The target is the fructose-specific EIIA component of the PTS system from Bacillus subtilis.

Target sequence: MISVIISGHGDFPIALKESSGMIFGEENNLIAVPFFKGEGIQTLQEKYHQALKDIPEEHEVLFLVDIFGGTPYNAAASFIAEDQRMDMAAGVNLPILLEVLSLREHLALKDLLNNLKAMSQQSFQVCSEHLEKVKTANQDTREDEL

Starting antibody Fv, numbered sequentially along each chain: VH: QVQLQESGPGLVKPSETLSLTCTVSGFFGYPQSWHWVRQAPGKGLEWLGVIFPLGYKHYNTPFTSRLTISVDTSKNQFSLKLSSVTAADTAVYYCARADKYAADHWGQGTLVTVSS VL: EIVLTQSPDFQSVTPKEKVTITCRASQSVGIDLHWYQQKPDQSPKLLIKHTSELMSGIPSRFSGSGSGTDFTLTINSLEAEDAATYYCQQTRKFPFTFGQGTKLEIK

Structure prediction before any mutation:
């Protein structure tokens, strides 16, 4: 089983967890750890330490953070360097979080991470591109009818 | 309400490719996963595979070399291709949508017969 | 692969009797076991998800219990419309698997 820590600037991790609850339902082993203005890296590392105390020792841990190289990222990196049960991905959004929650019961952490890059590309969509594909598909249908 | 409808040829010749499409209507924008299940005449249910919204796929072990599941979000469709079919692939094919893996919405099923 | 073995394969029952169908998994599936009803010439219908969660619109005479490897579907007072084939399914590990089915007929 993989436990997930969401972290990022301000209320981002709290809001992302709440939004996932609306769509996926309430989940155990999903912890939001915010980084607020006025806090330093040491304060955030203590928050991570407290969150980790509530995680079973047999679980793997995935940090999902907002920005690569930001304070939430750098604070978590020290924990990951010391523990092979842990890893991290940056640039999380709601579709990525939802698919992680769906797959974490079935995949080991390493396998999940190997798939995350491909999933991130599919998580981003442009409305006008989608509408153009629908328009083209309808034209092909009419040509087939002729 | 989510509704699913299978479509495709009901008769396929041996060694050819079985191709089915599931059209999803009433979509709310957060499907959890999309599944194909089949049932040979007089037999039980057999899970074929799944596709997730961001493209992760898993196929049942006997089908890994023959099965392709894909999604076309522009048409609200997901599809099944099963290559090199034999009479053993004759079955009713169902598409389903799952909420946390429990399939809570099913298509009506379509019979596909593999025969010369 | 996790094999699910249902018992019995077939049962002929009198209306208003209590019916118990069991599903045994070859390894633990936690609570990730679901029950489906399939009437002749119809699609499967989800009755119970995650062992014991009764789906909306399903009569309260249906209930589910168990955990790990041993699971039970119970119909407390059988009605004629319950004549069907019942399947358990595990969704703990890929590949997902179904039990072989239990056919209930009315005497």

All structures and outcomes here are a model's predictions, plausible but not verified by measurement.

Q: What happens when heavy Leu54 goes to Phe and light Phe94 to Leu?

A: The modelled interface deteriorates sharply. In the starting design, which remains the reference, heavy Leu54 lies against target Pro95, Ile96, Glu99, Met119, Gln122 and Ser123, and light Phe94 against target His106. The variant cannot be placed reliably, so its contacts are unknown.

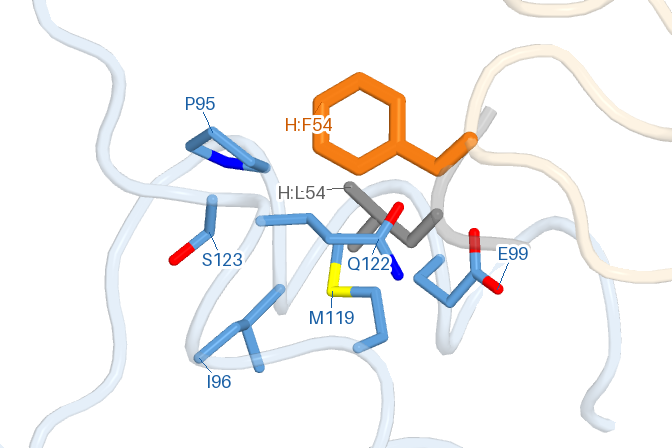
Heavy Leu54 to Phe near target Pro95, Glu99 and Met119, with the old side chain gray, the new one orange and target residues blue. In every panel, a dashed line is a polar contact in that particular model; the text follows the consensus of the predictions, so the two can differ.

Q: How does a design with heavy Pro31 to Gly, Phe52 to Tyr and Leu54 to Gly fare?

A: It is predicted to boost binding and becomes the reference. Heavy Gly54 gives up the leucine's packing but keeps its backbone hydrogen bond to target Glu99. Heavy Tyr52 still covers target Ser102 and Leu103, and heavy Gly31 now grazes the target. Heavy Tyr30 gains contact with target Met119, and the light Thr91 backbone bonds to target His106. The glycines may let the loops settle closer, though no substitution can be credited alone.

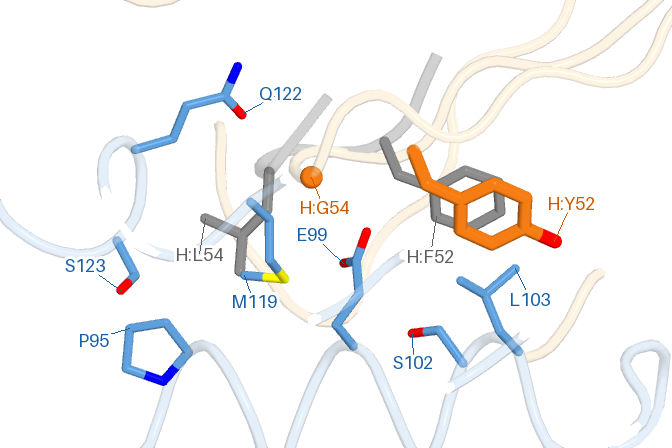
Heavy Leu54 to Gly and Phe52 to Tyr, with target Glu99, Ser102, Leu103 and Met119.

Q: What follows from heavy Tyr30 to Trp with heavy Pro53 to Thr?

A: The pair is predicted to be strongly deleterious. Heavy Tyr30 rests on target Pro95, Leu98 and Met119, while heavy Pro53 only brushes target Glu99 and Gln122. Tryptophan may fit that hydrophobic patch poorly, but there is no dependable pose to confirm it.

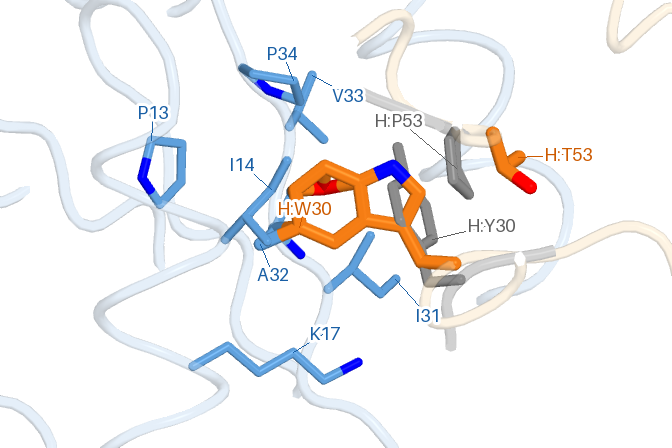
Heavy Tyr30 to Trp and Pro53 to Thr, with the old binder overlaid on the new pose near target Pro13, Ile14 and Lys17.

Q: What is the effect of heavy Tyr101 to Asp and light Arg92 to Lys?

A: The modelled interface improves, and both are carried forward. Heavy Asp101 hydrogen-bonds to target His106, where the tyrosine packed against target Ser102, Glu105 and His106 and bonded to the Ser102 backbone. Light positions 91 and 92 lose their backbone bonds to target His106. Aspartate is a reasonable partner for histidine, but these contacts do not clearly explain the gain.

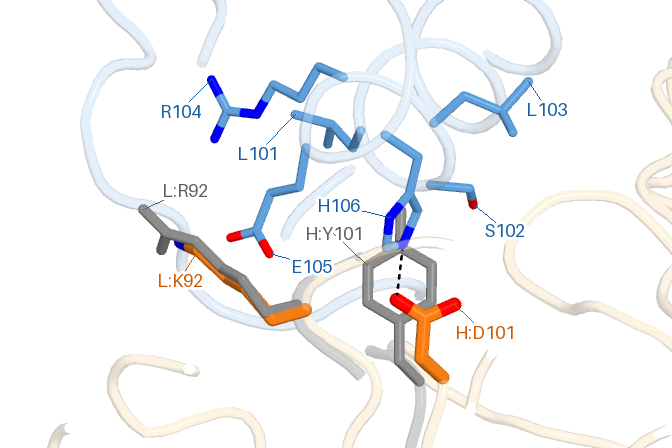
Heavy Tyr101 to Asp and light Arg92 to Lys beside target Ser102, Glu105 and His106.

Q: And heavy Pro53 to His with heavy Gly55 to Leu?

A: These are predicted to be neutral, so the reference stands. Both engage target Gln122, heavy His53 through its backbone and heavy Leu55 by packing, and heavy Phe27 and Tyr30 add contacts. Heavy Lys100 loses its bond to the target Phe24 backbone, perhaps offsetting those gains.

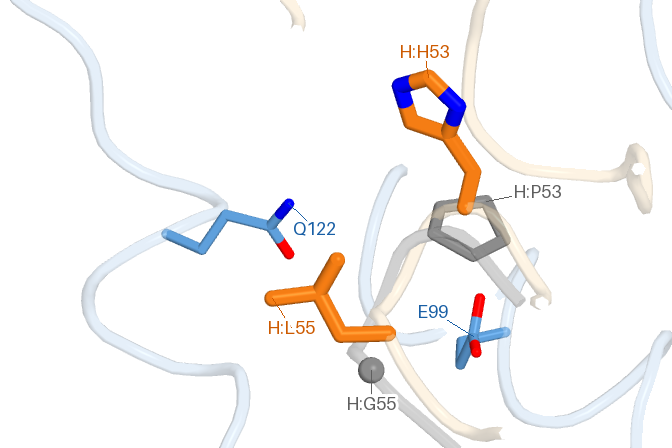
Heavy Pro53 to His and Gly55 to Leu beside target Glu99 and Gln122.

Q: How do heavy Pro53 to Tyr and heavy Asp101 to Asn compare with the reference?

A: They are predicted to be slightly beneficial and are kept. The heavy Tyr53 backbone bonds to target Gln122, while heavy Asn101 only skims target Glu105 and His106. Light Thr91 regains its bond to target His106 and heavy Lys100 loses its bond to target Phe24, suggesting a narrowly favorable trade.

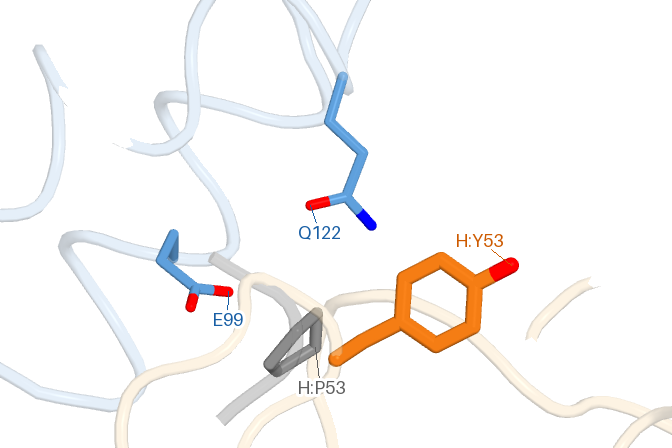
Heavy Pro53 to Tyr with target Glu99 and Gln122.

Q: What if heavy Tyr53 goes to Phe and heavy Asn101 back to Asp?

A: The modelled interface improves slightly, giving a new reference. Heavy Asp101 bonds to and packs against target His106, despite the like charge of target Glu105 nearby. The backbone bonds from heavy position 53 and light Thr91 disappear. This design differs from the earlier Asp101 reference only by heavy Pro53 to Phe, so that substitution appears modestly helpful, although its faint contacts do not show why.

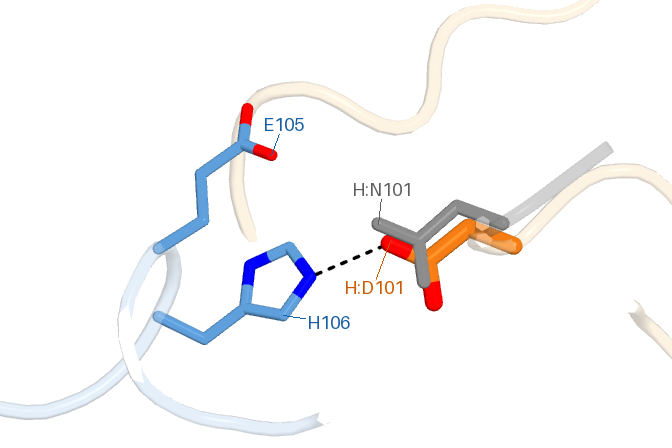
Heavy Asn101 to Asp with target Glu105 and His106.

Q: What comes of reverting heavy Phe53 to Pro and light Lys92 to Arg?

A: This is predicted to diminish binding, and neither is kept. Heavy position 53 stays in marginal contact, and the light Arg92 backbone bonds to target His106. Heavy Lys100 loses a hydrogen bond to the target Glu26 backbone, which may contribute to the decline.

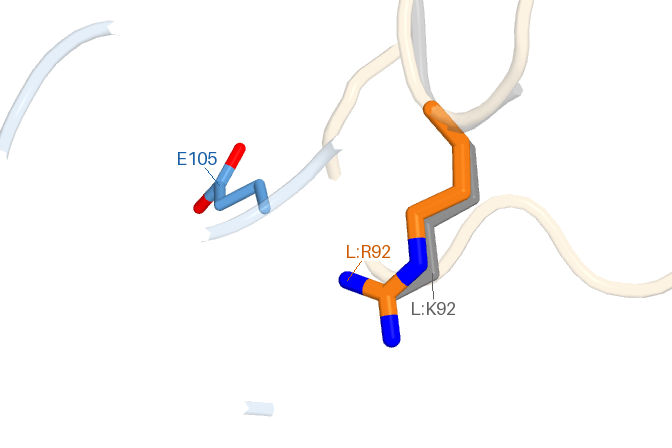
Light Lys92 to Arg near target Glu105.

Q: How does the design respond to heavy Tyr56 to Leu and light Lys92 to Ser?

A: Its modelled interface deteriorates greatly. Heavy Leu56 meets target Leu103, Leu107 and Asn115 just as the tyrosine does, and light Ser92 adds a backbone bond to target His106. The contacts leave the drop unexplained; losing a broad aromatic ring, or a positive charge near target Glu105, could matter.

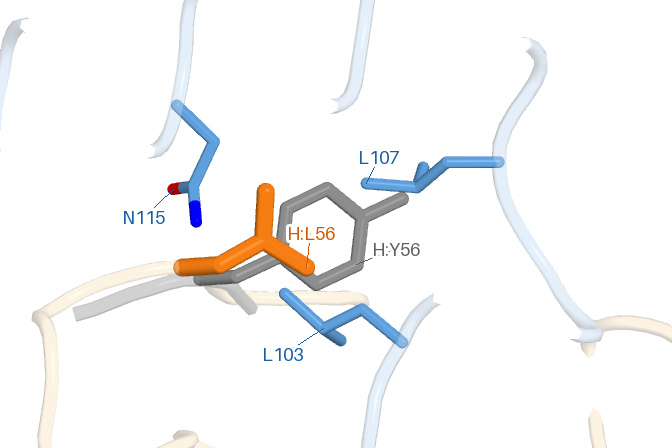
Heavy Tyr56 to Leu against target Leu103, Leu107 and Asn115.

Q: What about heavy Asp101 to Asn with light Lys92 to Arg?

A: Predicted binding is essentially unchanged, and the reference stays. Heavy Asn101 keeps the hydrogen bond to target His106, shedding both the packing there and the repulsion from target Glu105. The light Arg92 backbone also bonds to that histidine. These changes may roughly cancel.

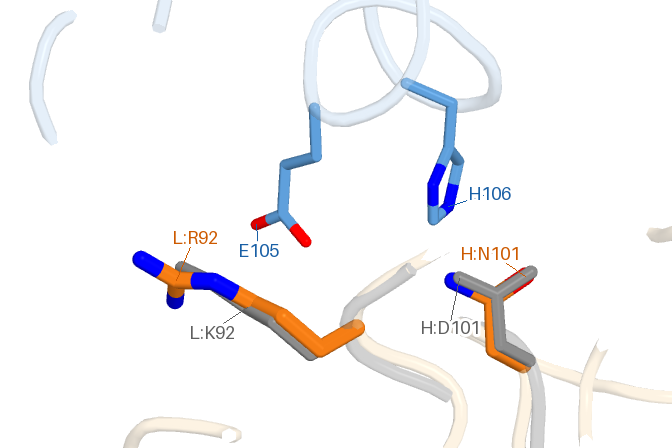
Heavy Asp101 to Asn and light Lys92 to Arg beside target Glu105 and His106.

Q: What results from heavy Gly31 to Gln, heavy Gly54 to Met and light Thr91 to Leu?

A: Together they are predicted to be highly deleterious. Heavy Gln31 reaches target Phe24, heavy Met54 lies along target Glu99, Met119, Gln122 and Ser123, and light position 91 stays peripheral. However, heavy Tyr30 leaves target Met119, and heavy Lys100 and Asp101 lose their bonds to target Glu26 and His106. The added bulk may shift the loops out of place.

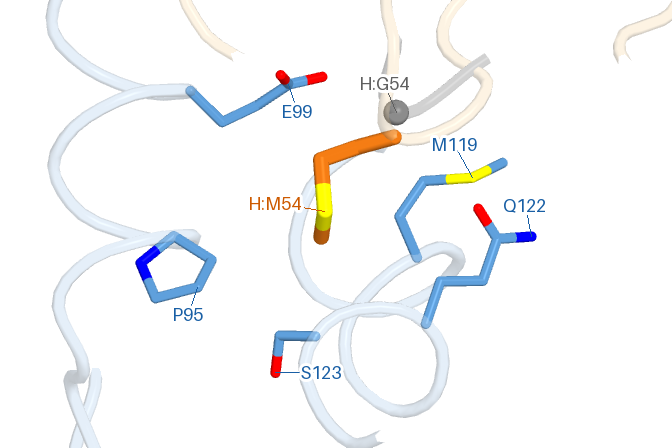
Heavy Gly54 to Met among target Pro95, Glu99, Met119, Gln122 and Ser123.

Q: How do heavy Gln32 to Ile, heavy Lys100 to Asn and light Thr91 to Leu fare?

A: The modelled interface deteriorates severely, with no trustworthy pose. Heavy Gln32 and light Thr91 hardly meet the target in the reference, whereas heavy Lys100 leans on target Phe24, bonds to the Glu26 backbone and forms a salt bridge with Glu27. Short, neutral asparagine is unlikely to do all this, making it a plausible but unproven cause.

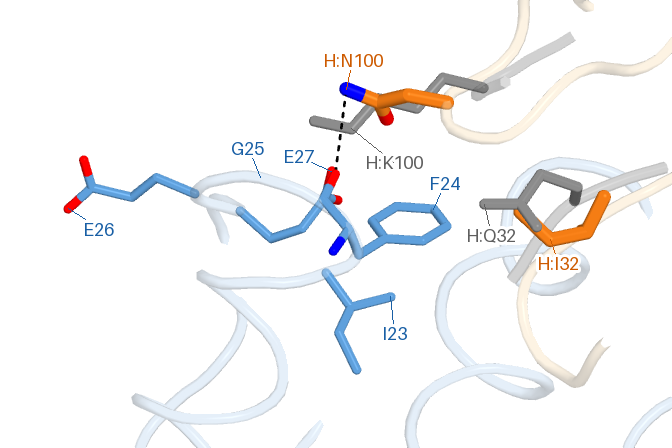
Heavy Lys100 to Asn and Gln32 to Ile near target Ile23 through Glu27.

Q: Suppose heavy Tyr52 goes to Lys and heavy Lys100 to Tyr?

A: The exchange is predicted to diminish binding greatly. It removes both the ring over target Ser102 and Leu103 and the charge paired with target Glu27. Either loss could be responsible, and the new placement is too uncertain to interpret.

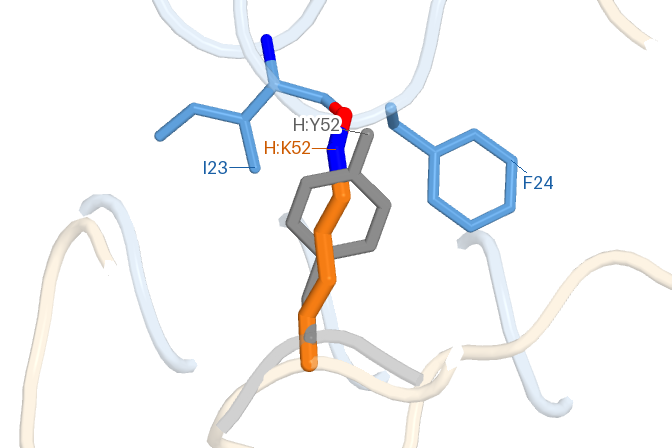
Heavy Tyr52 to Lys, with the old binder overlaid on the new pose near target Ile23 and Phe24.

Q: What do heavy Asp101 to His and light Phe96 to Gln do?

A: They are predicted to be deleterious. Heavy His101 touches target His106 without the hydrogen bond, and light Gln96 loses the phenylalanine's contact with it. New contacts from heavy Ser74, Lys75 and Lys100 apparently do not make up for a less enclosed histidine.

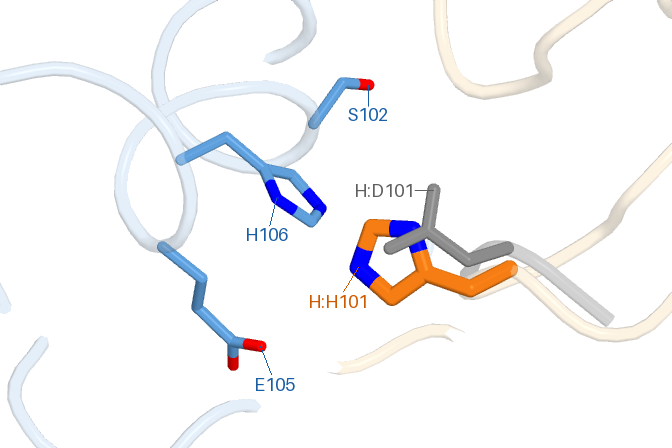
Heavy Asp101 to His with target Ser102, Glu105 and His106.

Q: What happens with heavy Tyr30 to Ile and heavy Gly54 to Arg?

A: The modelled interface deteriorates steeply. Heavy Arg54 gains a salt bridge with target Glu99 and hydrogen bonds to target Ser123 and the Met119 backbone. Yet heavy Ile30 retains only target Leu98 of the tyrosine's patch, and heavy Lys100 loses its bond to target Glu26. Rich local contacts seem not to repay the losses elsewhere.

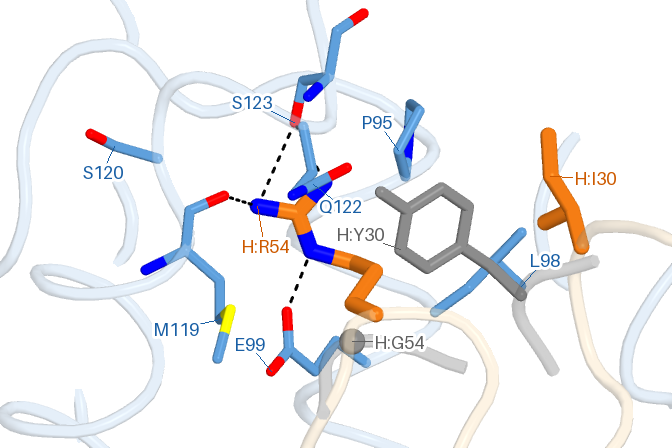
Heavy Gly54 to Arg and Tyr30 to Ile among target Pro95, Leu98, Glu99, Met119 and Ser123.

The best design carries heavy Pro31 to Gly, Phe52 to Tyr, Pro53 to Phe, Leu54 to Gly and Tyr101 to Asp, plus light Arg92 to Lys. Its interface is confidently modelled and predicted to be far better than the starting one.

Final sequence: VH: QVQLQESGPGLVKPSETLSLTCTVSGFFGYGQSWHWVRQAPGKGLEWLGVIYFGGYKHYNTPFTSRLTISVDTSKNQFSLKLSSVTAADTAVYYCARADKDAADHWGQGTLVTVSS VL: EIVLTQSPDFQSVTPKEKVTITCRASQSVGIDLHWYQQKPDQSPKLLIKHTSELMSGIPSRFSGSGSGTDFTLTINSLEAEDAATYYCQQTKKFPFTFGQGTKLEIK

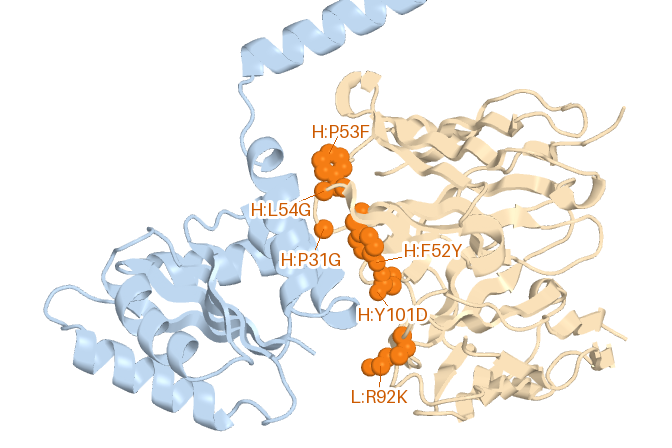
The whole final complex, with the target pale blue, the binder pale orange and side chains that differ from the start as orange spheres.

The predictions favor aromatic side chains on this target's helices: heavy Tyr30 on target Pro95, Leu98 and Met119, and heavy Tyr52 and Tyr56 around target Leu103, with a mild preference for Phe over Pro at heavy 53. They favor a long, positive heavy Lys100 spanning target Phe24 to Glu27. Target His106 is best surrounded by light Phe94 and Phe96 and a small hydrogen-bonding Asp or Asn at heavy 101, with a basic residue nearby at light 92. Glycine is preferred at heavy 31 and at heavy 54, whose backbone bonds to target Glu99.

The predictions disfavor bulk at heavy 54, removal of the aromatic contacts or heavy Lys100, and new contacts that come at the cost of established ones. Because the substitutions come in groups, most of these preferences remain inferences.